# Shaping a helical minibinder for dihydroneopterin aldolase

How do we fit a small helical protein to a surface that mixes exposed hydrocarbon, charges of both signs and bare loop backbone? Each calls for different chemistry, and burying a polar group without a partner has a cost. That is the problem posed by this site on bacterial 7,8-dihydroneopterin aldolase, an enzyme of folate synthesis.

Our target is: MDRIHVTGMRFYGYHGVFAEETKLGQRFNVDLSIGLALAEAGRTDDLTKSVNYAELYEATKRVVEGEPLQLVEALADRIAKAVFALDERIQEASIKVIKPDPPIAGHYEHVAVEINRLRGDYA

Our starting binder, of 93 residues, is: GLKKLRKLFKELLEANDDIREVVENDDDKDMKKALEKMVKRRDELADEFDEALDKDDDELTDDEKENVKYYVKNRVRNNDDFVDEFDERLKRQ

Predicted complex (target, then binder):
Amino acid sequence: MDRIHVTGMRFYGYHGVFAEETKLGQRFNVDLSIGLALAEAGRTDDLTKSVNYAELYEATKRVVEGEPLQLVEALADRIAKAVFALDERIQEASIKVIKPDPPIAGHYEHVAVEINRLRGDYA
Amino acid sequence: GLKKLRKLFKELLEANDDIREVVENDDDKDMKKALEKMVKRRDELADEFDEALDKDDDELTDDEKENVKYYVKNRVRNNDDFVDEFDERLKRQ
């Protein structure tokens, strides 16, 4: 299935359970990929046959900068819901939520959760 | 208050990340002086944050403050290990 990507979105939020997370906050990076048919948009050069990636960004931003959640799994799920609500033609969504500064000691680049959802998962 | 703690904390994490970006993606000796300035700025933010955290009397418990200090120390130390590796790579040039 054809896909639109919005990669490397950077936000700051208060999701989590530890005081450094919920009171002080941390960075959250998001990679988003949606599946939809793009053949008609490409054939016709018609903007109305595709999905505006600015709307994808803004929907993601609203969720990440919105009400704090405990789990990044829940954060990712909320993003998926918001994305599916943008356009009924979106059939698949893949969301990766990245925490570059997790409250875990050690030498690593980041931690992340990636979810994959179908529109039918929210029916 | 919480606003000041949040501002300093965010700035500290951003400063630490800026250092990490240089040391992971650049082997240019011309960046060494810039890197030294970035480390100095990060350390000044860490000192300011630590002072603000110690003065806090109502936003975090003593245990929470200790955990935050440990967290910051670990993030800074981890980053300084990469700075040391960057310096060693430059010496081999």

Every structure and effect on binding here is computed, and none is measured. We compare each mutant with the template, the best design so far. Mutations are always in the binder, and the residues they contact belong to the target.

## 1. R41A/D58E/V68L

Binder Val68, in helix 3, rests against target Glu20 and Leu24, while Arg41 and Asp58 have no stable partners. The mutant is computed to be strongly unfavorable. It has no reliable pose, so we cannot tell which mutation is responsible.

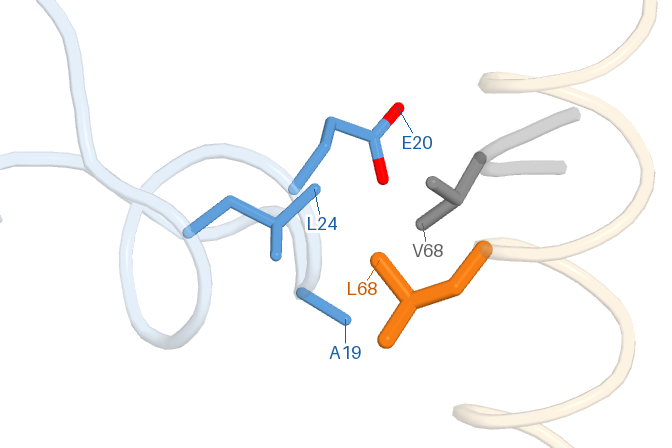
V68L beside target Ala19, Glu20 and Leu24, with the old side chain gray, the new one orange and target residues blue. The close-ups each come from a single predicted structure, whose polar contacts are dashed; the text counts only contacts that most of the models share.

## 2. R20W/L60I

Binder Arg20 grazes target Tyr108 and Glu109, and Leu60 grazes Lys23. Predicted binding is weaker. Both replacements make only glancing contact, and binder Arg75 loses its salt bridge to Asp101. The bulky indole may disturb neighboring contacts while adding little itself.

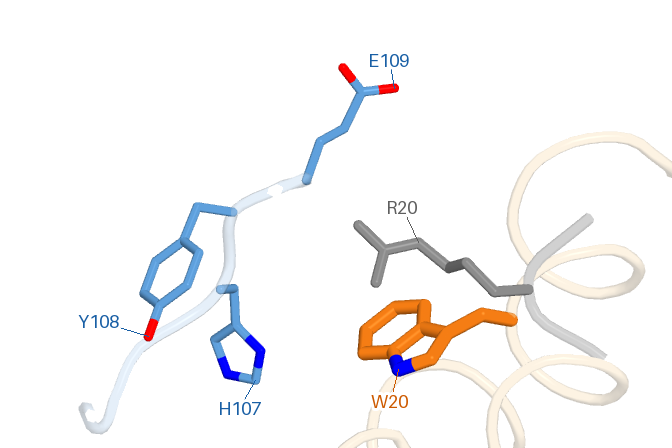
R20W near target His107, Tyr108 and Glu109.

## 3. F9W/E59Y/Y71L/N78Y

Binder Phe9 covers target Leu24, Glu59 bonds to Lys23 through backbone, Tyr71 meets Pro103 and the Asp101 backbone, and Asn78 touches His107. In silico, little changes. Trp9 adds a hydrogen bond to the Gly25 backbone and Leu71 touches Glu20 and Pro103, but two polar links to Asp101 disappear. Gains and losses may cancel.

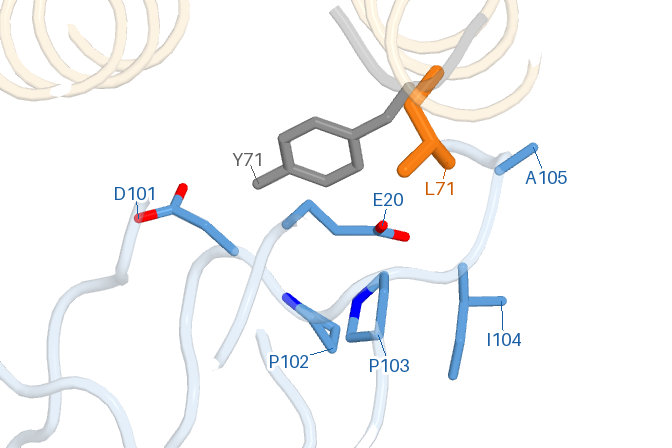
Y71L with target Glu20 and the Asp101–Ala105 loop.

## 4. R6F/L60K/E64D

Binder Arg6 lies against target Tyr14, Lys23 and Leu24, bonding to the Lys23 backbone. Glu64 pairs with that lysine, and Leu60 brushes it. This mutant is expected to be a much weaker binder, with no dependable pose. Shortening the acid and adding a positive charge near Lys23 may both hurt.

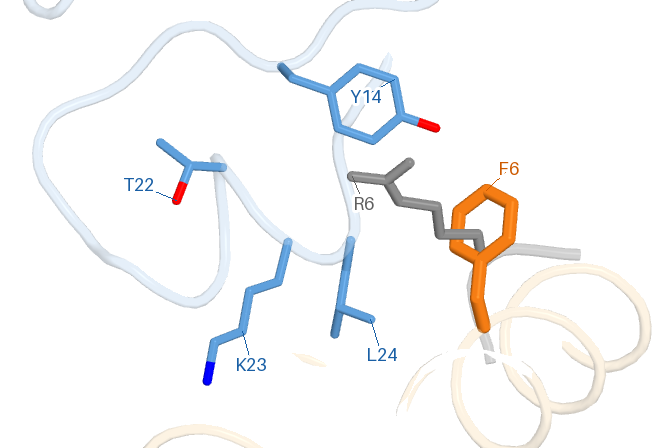
R6F near target Tyr14, Thr22, Lys23 and Leu24.

## 5. K10L/D17H/R75D

Binder Lys10 leans on target Tyr12, while Asp17 and Arg75 form salt bridges with Arg27 and Asp101, respectively. The mutations are predicted to weaken binding sharply, and no trustworthy complex emerges. Plausibly, both bridges go, and Asp75 repels the acid that arginine attracted.

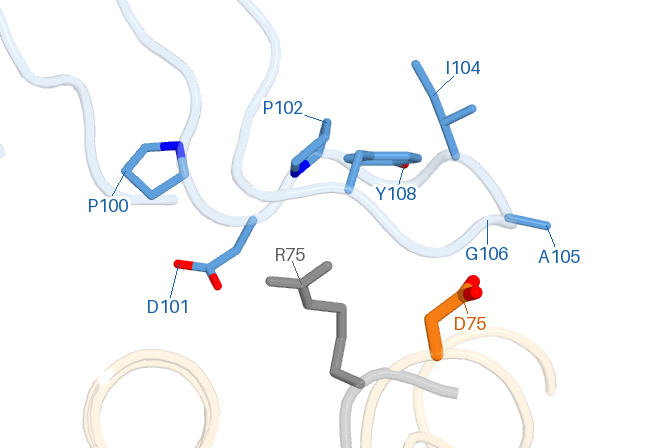
R75D by the target loop around Pro100, Asp101 and Pro102.

## 6. E14D/Y71H

Binder Glu14 has no steady partner, and Tyr71 contacts target Pro103 and the Asp101 backbone. The pair outperforms by a wide margin in silico and gives us a new template. Asp14 forms a salt bridge with Arg27, while His71 nestles among Phe18, Glu20 and Pro103, hydrogen-bonding to Glu20. A compact polar ring seems suited to this partly greasy, partly acidic spot, though either mutation could drive the gain.

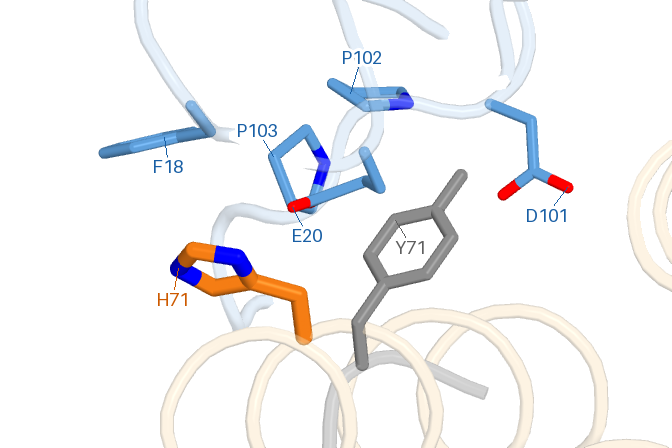
Y71H among target Phe18, Glu20 and Asp101–Pro103.

## 7. D17E/F49H/H71N/D81S

Binder Asp17 now pairs with target Arg10, Phe49 covers Leu24, His71 meets Phe18, Glu20 and Pro103, and Asp81 touches His107. The combination is computed to be unfavorable. Glu17 reaches both Arg10 and Arg27, and Ser81 keeps its contact, but Asn71 loses Phe18 and His49 scarcely reaches Leu24. Poorer nonpolar packing is a likely cause.

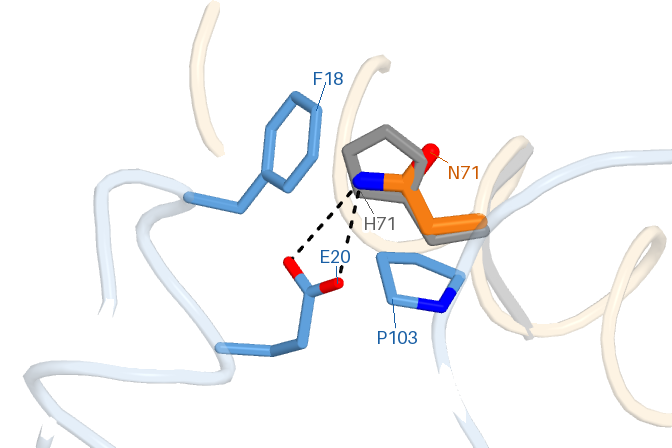
H71N with target Phe18, Glu20 and Pro103.

## 8. R6N/D17P/R75T/E85I

Binder Arg6 contacts target Tyr14, Lys23 and Leu24, and Asp17 pairs with Arg10. Arg75 now bridges to Glu20 and lines Asp101–Pro103, while Glu85 bonds to His107. Predicted binding is far weaker, and the pose is uncertain. Proline may distort helix 1, and threonine lacks arginine's reach and charge.

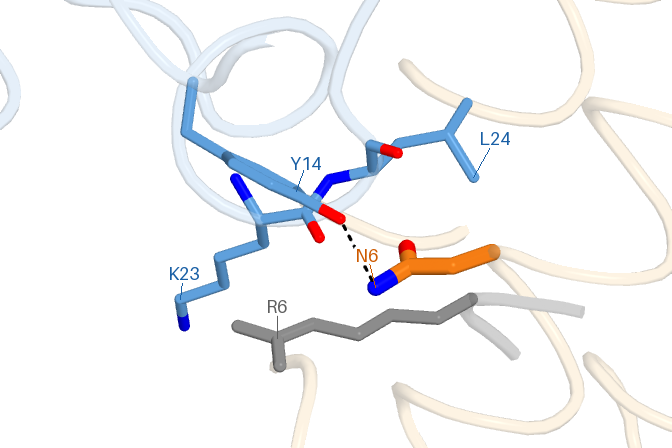
R6N near target Tyr14, Lys23 and Leu24.

## 9. F9K/R75H

Binder Phe9 rests on target Glu20 and Leu24, and Arg75 links Glu20 with the Asp101 loop. The mutant underperforms in silico. Lys9 finds backbone hydrogen bonds at Glu20 and Gly25, and His75 finds one at Pro102. These apparently cannot repay the loss of an aromatic ring and the Glu20 salt bridge.

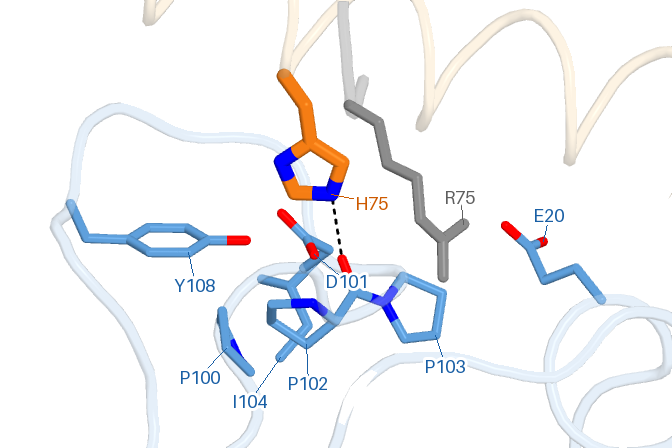
R75H with target Glu20, Pro100–Ile104 and Tyr108.

## 10. R6I/F9M/R20S

Binder Arg6 and Phe9 share target Leu24, while Arg6 and Arg20 bond to the backbones of Lys23 and Glu109, respectively. We compute a strongly unfavorable effect, with no credible pose. Weakening helix 1's hold on two separate patches may be too much at once.

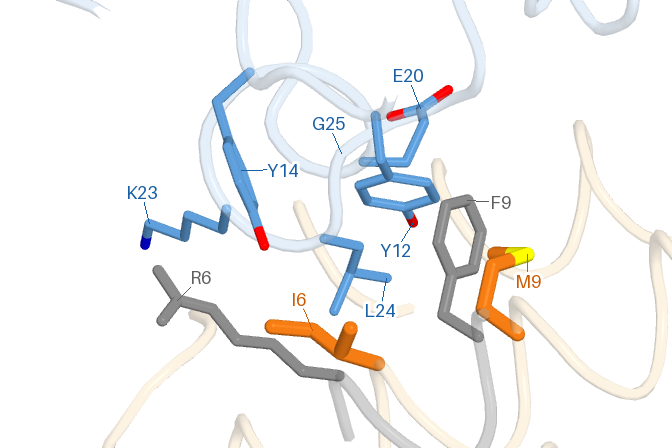
R6I and F9M near target Tyr12, Tyr14, Lys23 and Leu24.

## 11. R6E/E85I

Again, binder Arg6 touches target Tyr14, Lys23 and Leu24, and Glu85 bonds to His107. Predicted binding is essentially unchanged, so the template stays. The pose shifts: Glu6 touches Tyr12 and bonds to Tyr14, Ile85 loses contact, and binder Asp81 bonds to His107 instead. Neither original residue appears indispensable, which cautions us against blaming position 6 alone for earlier losses.

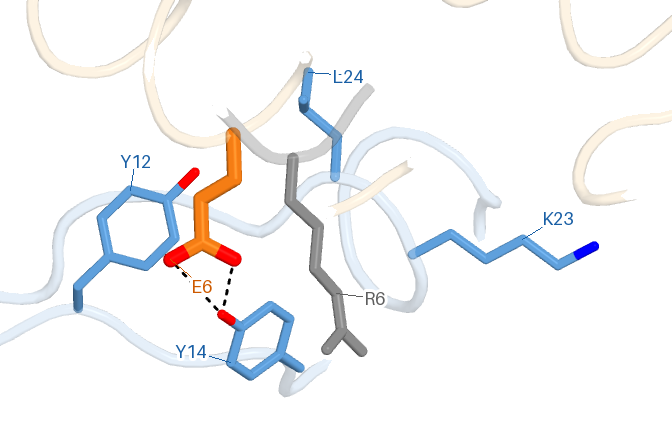
R6E with target Tyr12, Tyr14, Lys23 and Leu24.

## 12. L13N/N16Y/F49Y/N78M

Binder Leu13 and Phe49 rest on target Gln26 and Leu24, respectively. Asn16 bonds to Asp101, and Asn78 to the Ile104 and Gly106 backbone. A much weaker binder is expected, and no convincing pose forms. Methionine cannot reproduce the amide's hydrogen bonds, and tyrosine may crowd Asp101.

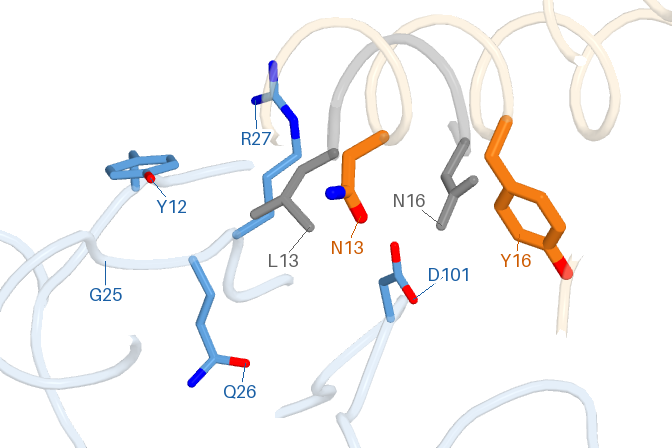
L13N and N16Y overlaid on the template's pose, near target Gln26, Arg27 and Asp101.

## 13. L2F/R6K/R75K/E85P

Binder Leu2 and Arg6 contact target Lys23, Arg75 spans Glu20 and the Asp101 loop, and Glu85 meets His107. These mutations are predicted to weaken binding greatly, leaving the pose unresolved. Lysine keeps the charge but lacks arginine's broad hydrogen-bonding head, and proline may disrupt helix 3.

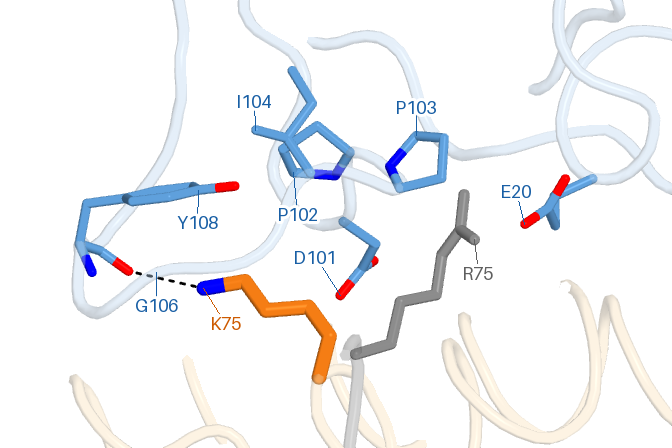
R75K near target Glu20, Asp101–Ile104 and Tyr108.

## 14. N74S/R75Q

Binder Asn74 bonds to the target's Pro103 backbone and touches Ala105, next to Arg75 with its Glu20 bridge. Predicted binding is weaker. Ser74 keeps only Ala105, and Gln75 holds Asp101 and the Pro102 backbone but not Glu20. As with histidine at 75, the missing salt bridge may matter.

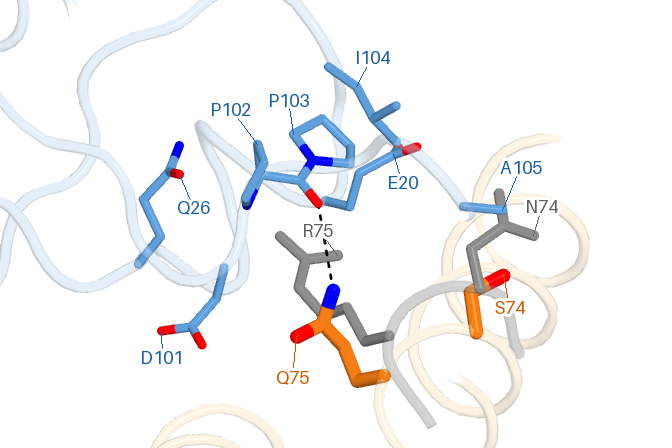
R75Q and N74S with target Glu20, Gln26 and Asp101–Ala105.

## 15. L5M/F9I/D17L/E64S

Binder Leu5 brushes target Leu24 and Phe9 covers it, while Asp17 and Glu64 pair with Arg10 and Lys23, respectively. In silico, the mutant underperforms. Met5 and Ile9 still reach Leu24, and Leu17 settles against Arg27 and Pro100. Both salt bridges vanish, however, and the added packing probably falls short of replacing them.

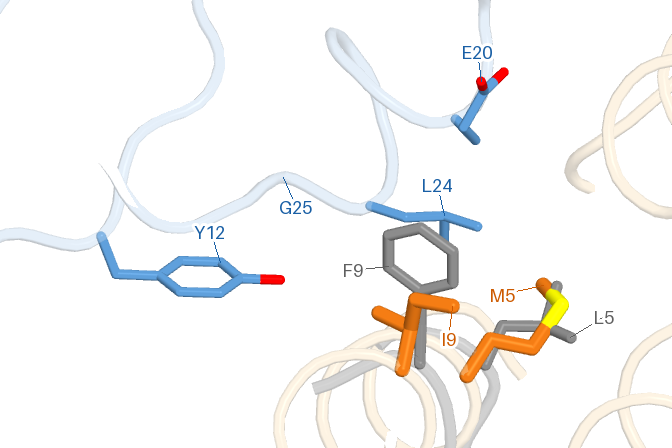
F9I and L5M near target Tyr12, Glu20, Leu24 and Gly25.

## 16. K10R/D81S/F82W

Binder Lys10 touches target Tyr12, Asp81 touches His107, and Phe82 touches Glu109. The set is predicted to strengthen binding and becomes the template. Trp82 spreads across His107, Tyr108 and Glu109, bonding to the Tyr108 backbone, and Ser81 bonds to His107. Binder Arg10 keeps lysine's contacts, including a like charge near target Arg27. The indole's broad face and hydrogen-bond donor offer a plausible explanation, though its effect is not isolated.

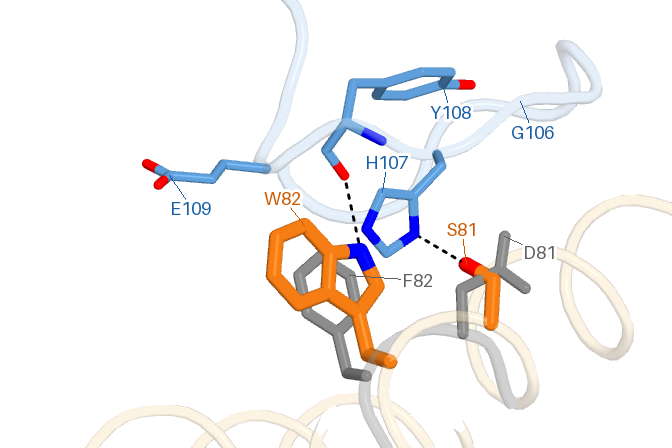
F82W and D81S against target Gly106, His107, Tyr108 and Glu109.

## 17. D17E/N67G/V68L/N74I

Binder Asp17 pairs with target Arg10, Asn67 has no stable partner, Val68 touches Glu20, and Asn74 meets Pro103 and Ala105. The result is computed to be favorable, and we keep all four. Glu17 preserves the bridge, Gly67 grazes Glu20, Leu68 covers Glu20, Lys23 and Leu24, and Ile74 lies on Pro103 and Ile104. Greater nonpolar burial probably helps. V68L and D17E also appear in mutants with weaker predicted binding, so context matters.

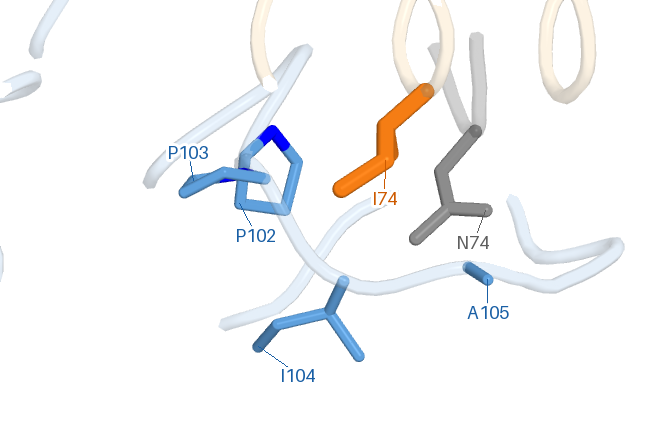
N74I against target Pro102, Pro103, Ile104 and Ala105.

## What the target asks for

The best design combines mutants 6, 16 and 17, with a confidently modelled interface and far stronger predicted binding than the start.

Its sequence is: GLKKLRKLFRELLDANEDIREVVENDDDKDMKKALEKMVKRRDELADEFDEALDKDDDELTDDEKEGLKYHVKIRVRNNDSWVDEFDERLKRQ

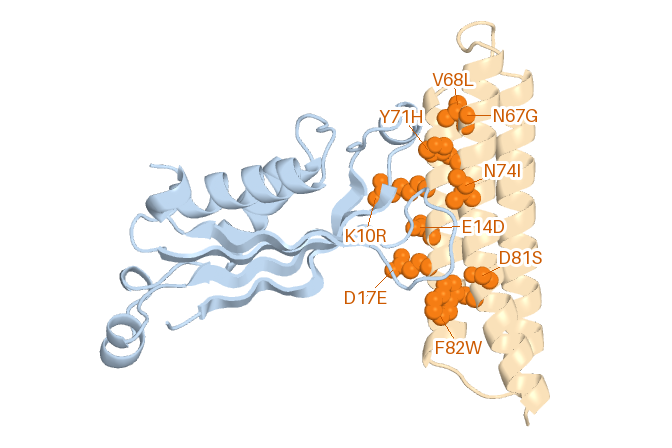
The final complex, with the target pale blue, the binder pale orange and side chains changed from the start as orange spheres.

The predictions favor nonpolar cover for target Leu24, supplied by binder Phe9, Phe49 and Leu68. Along the target's Asp101–Glu109 loop, they favor hydrophobic Ile74 beside side chains that also hydrogen-bond: Arg75, Asn78, Ser81 and Trp82. A compact polar ring at binder position 71 suits target Phe18, Glu20 and Pro103, and acids at 14 and 17 complement target Arg27 and Arg10. Binder positions 6 and 85 look more negotiable.

They disfavor prolines within the helices, removing those acids, and nonaromatic residues at binder position 9. Every mutant replacing Arg75 is also predicted to bind more weakly. Because mutations always come in groups, each of these preferences remains an inference.